# Editing a nanobody against a Flavobacteriaceae cytoplasmic protein

The target is a cytoplasmic protein from Flavobacteriaceae, or possibly one domain of it.

Target sequence: MLPDQQFLIDTAKMRMPFGKYKGTYLVDIPEYYLVWYKNKGFPEGKLGKMMGLVYELQLNGLDDVLRKIKLHF

Starting nanobody, numbered sequentially along the chain: QVQLQESGGGLVQAGGSLRLSCTTSGFTSGTYRMSWFRQAPGEEREFVGEIWNIGDITRYADSVKGRFTISRDNAKNTFYLQMNSLKTEDTAVYYCARLGVTTPPNSTNPSIPWGQGTQVTVSS

All structures and changes in binding described here are computed predictions, unconfirmed by measurement.

## Round 1: R59Y

The binder's Arg59, in CDR2, forms a salt bridge with target Asp64, hydrogen-bonds to the backbone of Gly61 and rests against Val65. What happens when an uncharged, aromatic tyrosine takes its place?

Result: The modelled interaction gets stronger, and this design becomes the baseline for further edits. Tyr59 hydrogen-bonds to target Asp64 and the Val65 backbone, and lies against Val65 and Lys68. This mix of bonding and packing seems to outweigh losing both the salt bridge and a backbone hydrogen bond from binder Thr58 to target Lys68.

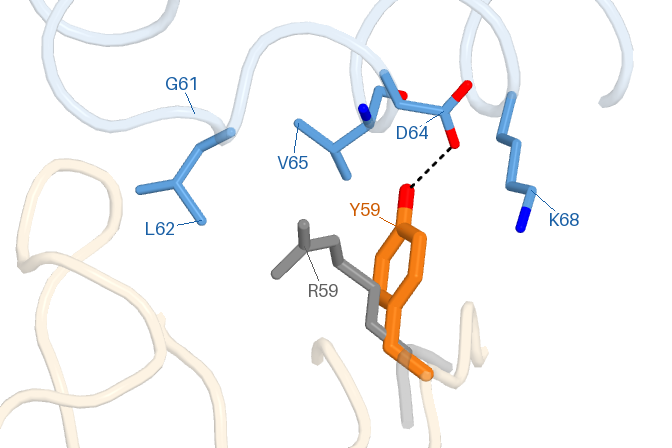
R59Y, with the old side chain in gray, the new one in orange, and target residues including Gly61, Asp64, Val65 and Lys68 in blue. In every panel, a dashed line is a polar contact in that particular model; the text follows the consensus of the predictions, so the two can differ.

## Round 2: Y59V

Binder Tyr59 now engages target Asp64, Val65 and Lys68. How does a small, nonpolar valine compare?

Result: The modelled interaction is much weaker, and the baseline keeps Tyr59. No reliable bound structure emerges. Valine probably lacks the reach of the ring, and it has no hydroxyl to offer target Asp64.

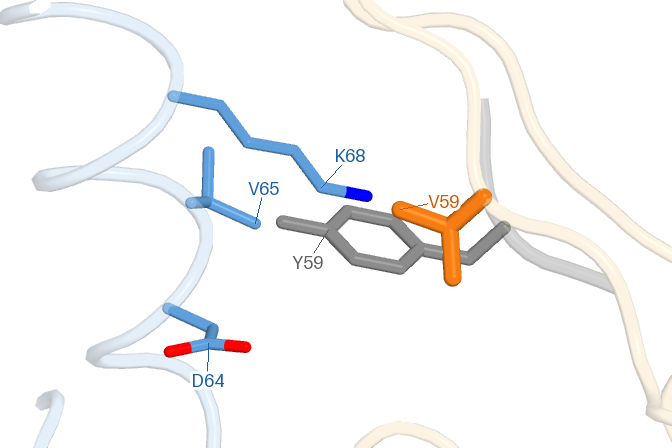
Y59V beside target Asp64, Val65 and Lys68.

## Round 3: T31Q, T58S and Y59F

Binder Thr31, in CDR1, hydrogen-bonds to the target backbone at Pro3 and Gln5 and touches Leu8. Binder Thr58 grazes target Lys68, while Tyr59 bonds to target Asp64 and Val65. What follows from lengthening the first, trimming the second and removing the hydroxyl of the third?

Result: The modelled interaction weakens sharply, and the baseline stands. The binder cannot be placed with confidence. Lost hydrogen bonds at positions 31 or 59 are plausible causes, but the edits cannot be separated.

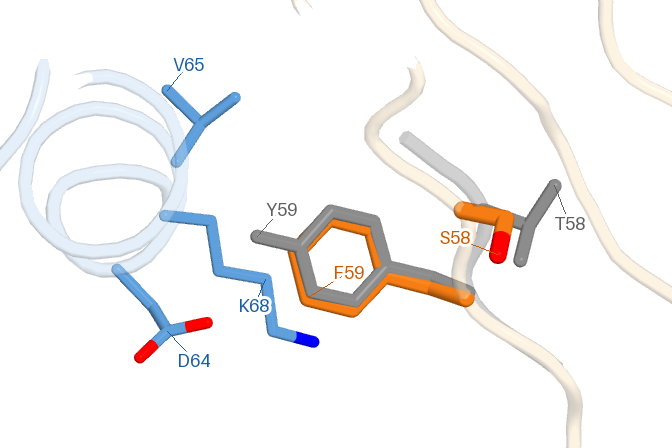
Y59F and T58S laid onto the baseline pose, near target Asp64, Val65 and Lys68.

## Round 4: T102Y

In CDR3, binder Thr102 sits against target Glu56, and its backbone hydrogen-bonds to Asn60. What does a large ring do here?

Result: The modelled interaction gets weaker, so threonine stays. Tyr102 keeps both contacts and also reaches target Leu53. The contacts do not explain the loss, a reminder that touching more of the target need not help.

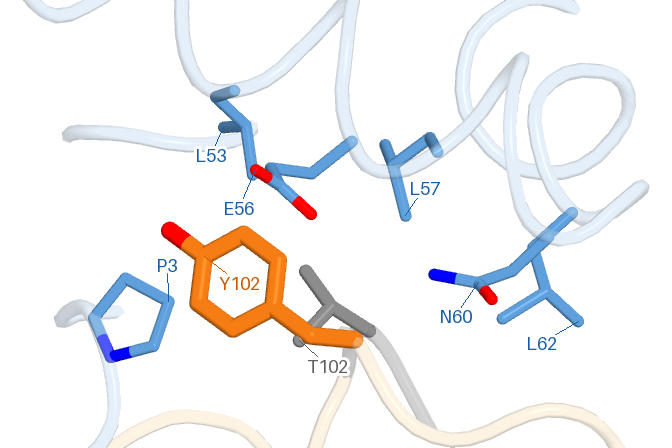
T102Y with target Leu53, Glu56, Leu57 and Asn60.

## Round 5: Y32V, G55R and Y59R

Binder Tyr32 leans on target Leu2, Gly55 skims target His72 and Phe73, and Tyr59 meets target Asp64, Val65 and Lys68. How do a valine and two arginines fare in their places?

Result: Together they weaken the modelled interaction, and none is kept. Val32 only brushes target Asp4, Gln5 and Leu8, Arg55 lies against target Phe73, and Arg59 regains its salt bridge. Some contacts appear elsewhere, but binder Thr31 loses its hydrogen bonds to target Pro3 and Gln5. A shifted CDR1 may add to the cost of undoing round 1.

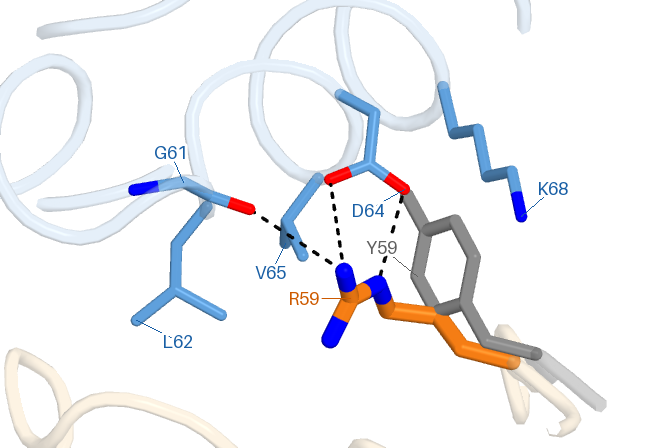
Y59R among target Gly61, Asp64, Val65 and Lys68.

## Round 6: Y59Q, T102N and P104L

Binder Tyr59 bonds to target Asp64 and Val65, Thr102 contacts target Glu56 and Asn60, and Pro104 rests on that same asparagine. What is the effect of two amides and a leucine?

Result: A far weaker modelled interaction leaves the baseline unchanged. With no dependable structure, the cause is uncertain. Losing the tyrosine ring could matter, as could freeing a loop that proline restrains.

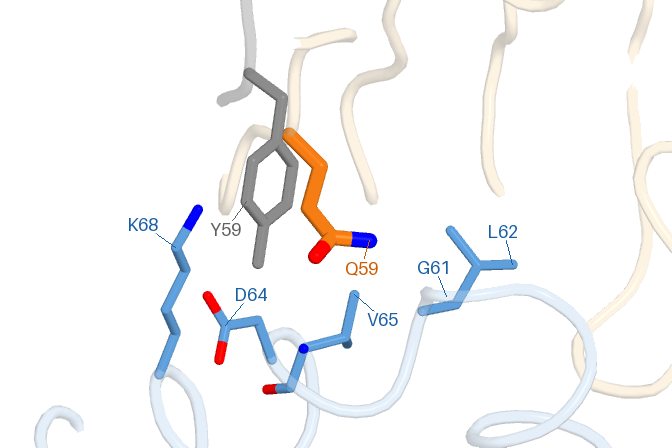
Y59Q near target Gly61, Asp64, Val65 and Lys68.

## Round 7: T31M, W52Y and G55E

Binder Thr31 sits by target Pro3, Gln5 and Leu8, Trp52 covers target Val65, and Gly55 lies just within reach of target His72 and Phe73. What comes of a longer side chain, a smaller ring and a new negative charge?

Result: The modelled interaction becomes much weaker, and all three edits are dropped. No convincing complex is predicted. Crowding at positions 31 or 55 is possible, as is poorer packing at 52.

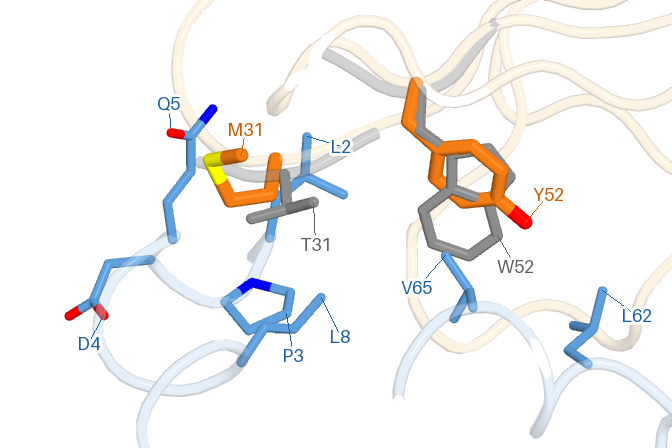
T31M and W52Y laid onto the baseline pose, with target Pro3, Gln5, Leu8 and Val65.

## Round 8: I54T

Binder Ile54, in CDR2, nestles among target Gln5, Ile9, Ile69 and Phe73. Threonine is similarly branched, but smaller and polar. Which way does the prediction move?

Result: It moves to a much weaker modelled interaction, so Ile54 remains. The binder finds no trustworthy placement. Threonine probably underfills this largely hydrophobic patch and brings a hydroxyl that is costly to bury.

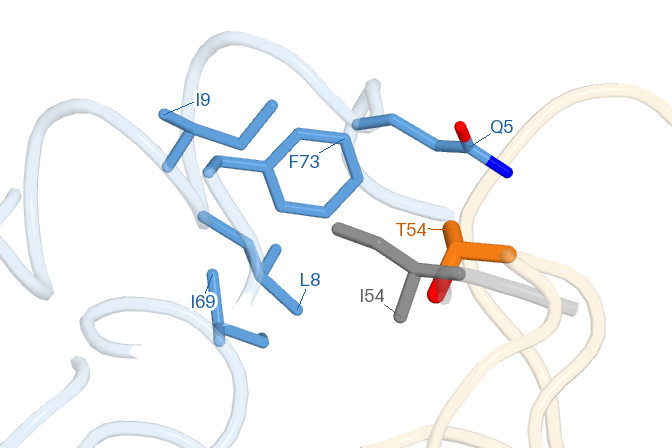
I54T laid onto the baseline pose, among target Gln5, Ile9, Ile69 and Phe73.

## Round 9: I54Y

Suppose binder Ile54 grows instead. How does tyrosine fare against target Gln5, Ile9, Ile69 and Phe73?

Result: Again the modelled interaction is far weaker, with no reliable pose, and the edit is discarded. The ring may be too bulky. Together with round 8, this suggests a site selective for both size and nonpolar character.

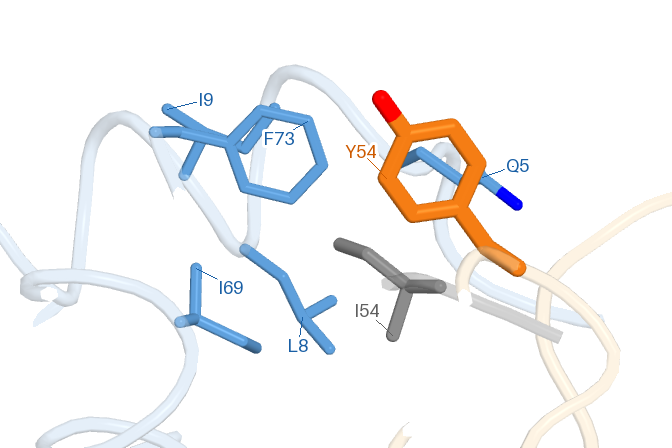
I54Y laid onto the baseline pose, facing target Gln5, Ile9, Ile69 and Phe73.

## Round 10: I57W

Binder Ile57 lies along a target helix, touching Val65, Lys68 and Ile69. What does the broad ring of tryptophan change?

Result: The modelled interaction weakens greatly, and isoleucine is retained. Trp57 trades target Val65 for His72. Despite some new contacts elsewhere, binder Arg33 leaves target Leu62, Asn53 loses its backbone bond to target Gln5, and Ile54 parts from target Ile9. The bulk seems to disturb the surrounding fit.

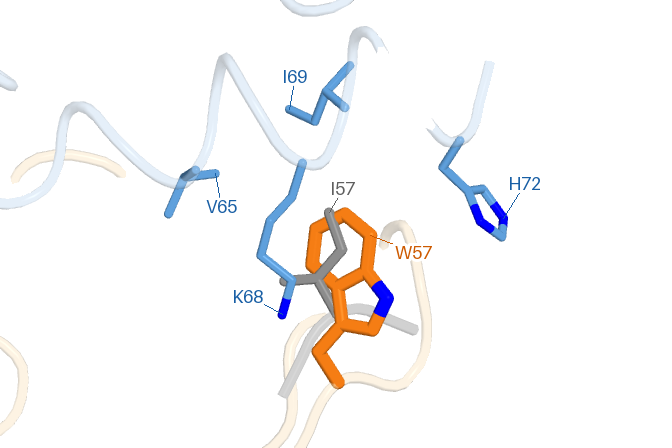
I57W alongside target Val65, Lys68, Ile69 and His72.

## Round 11: G100L

Binder Gly100, in CDR3, has only glancing contact with target Leu2. What if it gains a leucine side chain?

Result: The modelled interaction gets much weaker, so glycine stays. There is no credible structure to inspect. The loop may have no room for leucine, or may need a backbone shape that favors glycine.

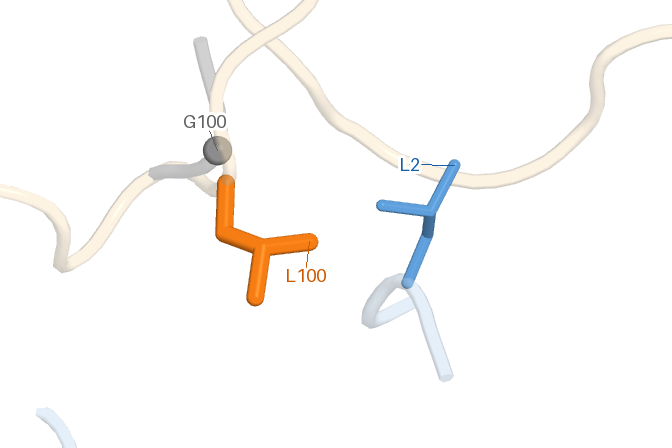
G100L next to target Leu2.

## Round 12: G55V

Binder Gly55 scarcely reaches target His72 and Phe73. How does valine do beside those two rings?

Result: A weaker modelled interaction keeps the baseline as it is. Val55 does settle against both rings, but binder Tyr59 loses its packing against target Val65. The branched side chain may strain the loop, though the contacts alone do not establish why.

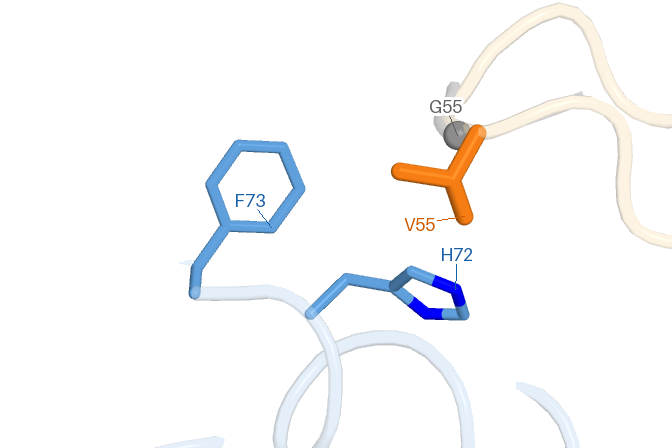
G55V beside target His72 and Phe73.

## Round 13: S29N and Y59R

Binder Ser29 grazes target Leu2, and Tyr59 spans target Asp64, Val65 and Lys68. What happens when asparagine at 29 accompanies a return to arginine at 59?

Result: The pair makes the modelled interaction weaker and is set aside. Asn29 stays marginal, Arg59 recovers its salt bridge to target Asp64, and binder Ile57 slips off target Val65. Given round 1, the reversion is the likelier cause.

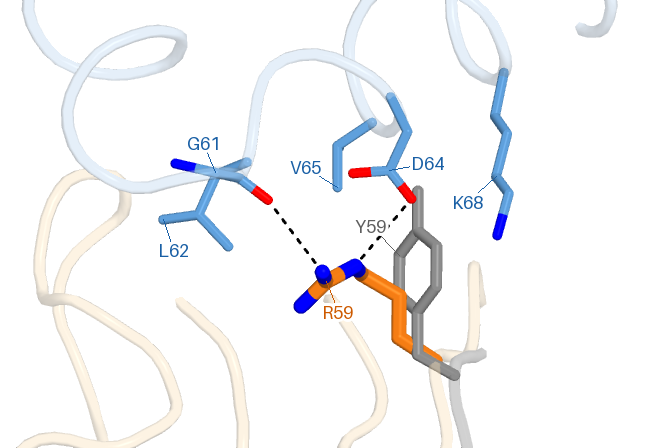
Y59R with target Gly61, Asp64, Val65 and Lys68.

## Round 14: T31F

Binder Thr31 lies backbone to backbone with target Pro3 and also contacts Gln5 and Leu8. What does phenylalanine do in this spot?

Result: The modelled interaction is much weaker, and the edit is dropped. No well-defined complex forms in the prediction. A large ring probably prevents the two backbones from approaching closely.

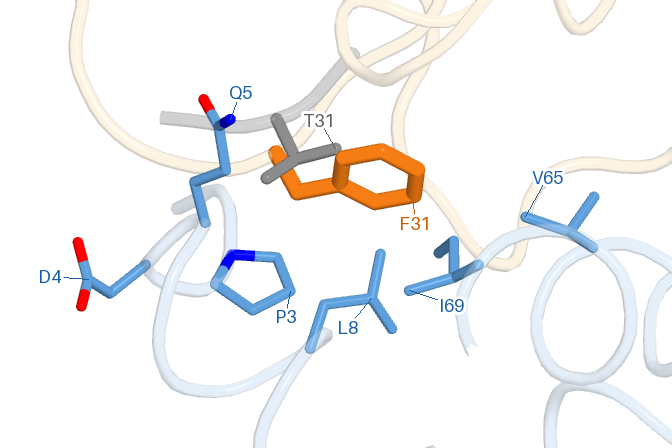
T31F near target Pro3, Asp4, Gln5 and Leu8.

## Round 15: T31A, W52F and P105S

Binder Thr31 meets target Pro3, Gln5 and Leu8, Trp52 touches target Val65, and Pro105 rests on target Leu62. What if all three get smaller?

Result: The modelled interaction weakens markedly, and the baseline holds. Ala31 keeps the backbone bond to target Pro3 but lacks threonine's side-chain bonds. Phe52 still touches target Val65, whereas Ser105 hardly reaches target Leu62. Although other contacts form around target Gln5 and Leu8, the reduced nonpolar bulk may be costly. No single edit can be blamed.

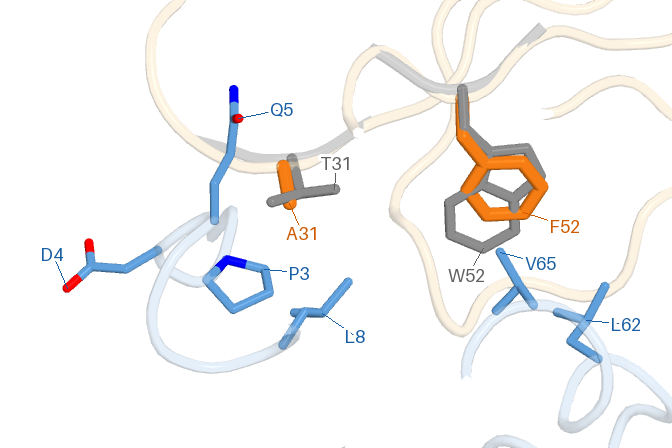
T31A and W52F with target Pro3, Gln5, Leu8, Leu62 and Val65.

## Round 16: T31V and G55A

Binder Thr31 hydrogen-bonds to target Pro3 and Gln5, and Gly55 skims target His72 and Phe73. What follows when a methyl replaces the threonine hydroxyl and another is added to the glycine?

Result: The modelled interaction gets stronger, and both edits join R59Y in the baseline. Val31 keeps the backbone bond to target Pro3 and fits against Gln5 and Leu8, while Ala55 meets both target rings. A few contacts lapse elsewhere, including binder Tyr59's packing against target Val65, so that loss alone is unlikely to explain round 12. Valine may work by preserving threonine's shape, and alanine by adding contact with little bulk, but their shares are unknown.

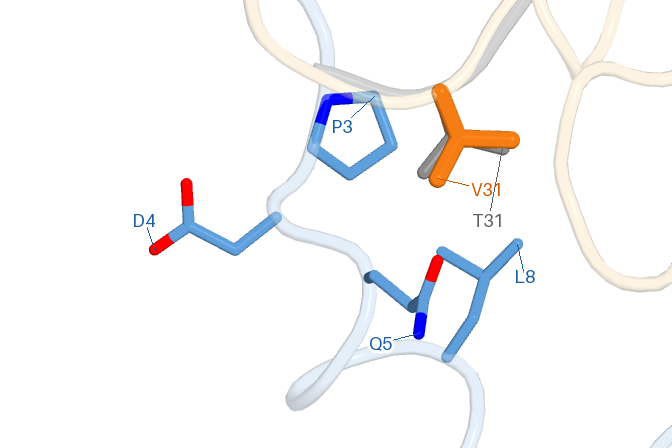
T31V beside target Pro3, Asp4, Gln5 and Leu8.

## Round 17: W52Y, T58A and P104T

Binder Trp52 contacts target Val65, Thr58 brushes target Lys68, and Pro104 lies against target Asn60. How does the new baseline respond to tyrosine, alanine and threonine at these sites?

Result: Its modelled interaction becomes far weaker, and none of the edits is carried forward. The bound arrangement is uncertain. Each replacement of Trp52 or Pro104 has come with a large loss, hinting that they matter, although neither has been changed alone.

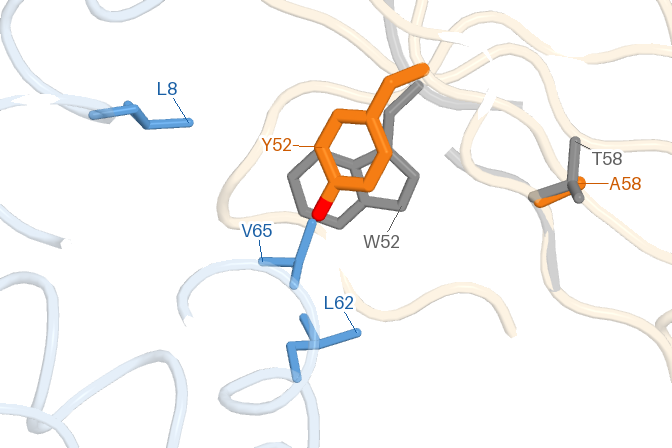
W52Y and T58A laid onto the baseline pose, near target Leu8, Leu62 and Val65.

## Round 18: P105Y, N109S and S111D

In CDR3, binder Pro105 touches target Leu62, while binder Asn109 and Ser111 make no lasting contact with the target. What does an aromatic ring do alongside two edits away from the interface?

Result: The modelled interaction strengthens, and all three edits enter the baseline. Tyr105 still lies against target Leu62, and binder Ser109 and Asp111 remain out of steady contact. The ring may cover the leucine better, or the loop may be better shaped; the contacts do not settle which.

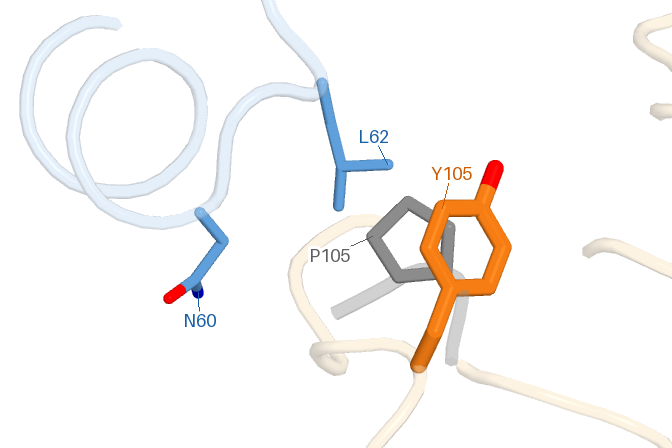
P105Y with target Asn60 and Leu62.

## The design with T31V, G55A, R59Y, P105Y, N109S and S111D

The baseline after round 18 is the best design overall, with a confidently predicted interface and a far stronger modelled interaction than the starting nanobody.

Final sequence: QVQLQESGGGLVQAGGSLRLSCTTSGFTSGVYRMSWFRQAPGEEREFVGEIWNIADITYYADSVKGRFTISRDNAKNTFYLQMNSLKTEDTAVYYCARLGVTTPYNSTSPDIPWGQGTQVTVSS

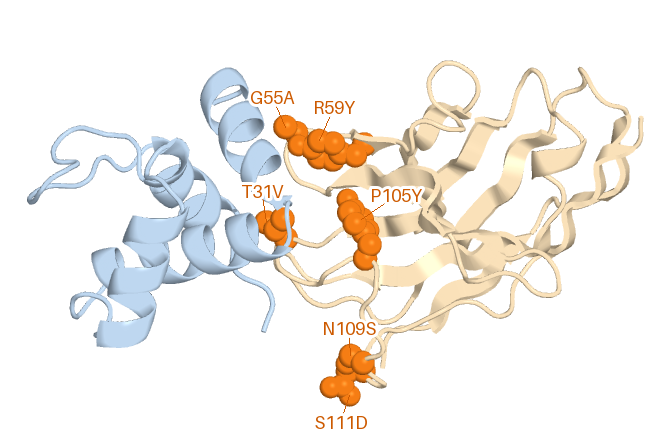
The whole final complex, with the target in pale blue, the binder in pale orange and the side chains that differ from the start as orange spheres.

## What does this target want from a binder?

The predictions favor a closely fitted, largely nonpolar CDR2. Binder Ile54 meets target Gln5, Ile69 and Phe73, Ile57 lies along target Val65, Lys68 and Ile69, and Trp52 also covers that valine. At binder position 59 they prefer tyrosine, which hydrogen-bonds to target Asp64, even over a salt-bridging arginine.

Compact side chains are favored at binder positions 31 and 55, where valine and alanine help as a pair, with the backbone bond to target Pro3 intact. In CDR3, the favored design keeps Gly100, holds Thr102 and Pro104 against target Asn60, and sets Tyr105 on target Leu62, an edit tested only together with N109S and S111D.

The predictions argue against large rings at binder positions 31, 54, 57 and 102, threonine at 54, valine at 55 or 59, and leucine at 100. On this surface, a side chain that suits the available space appears to count for more than one that simply adds contacts.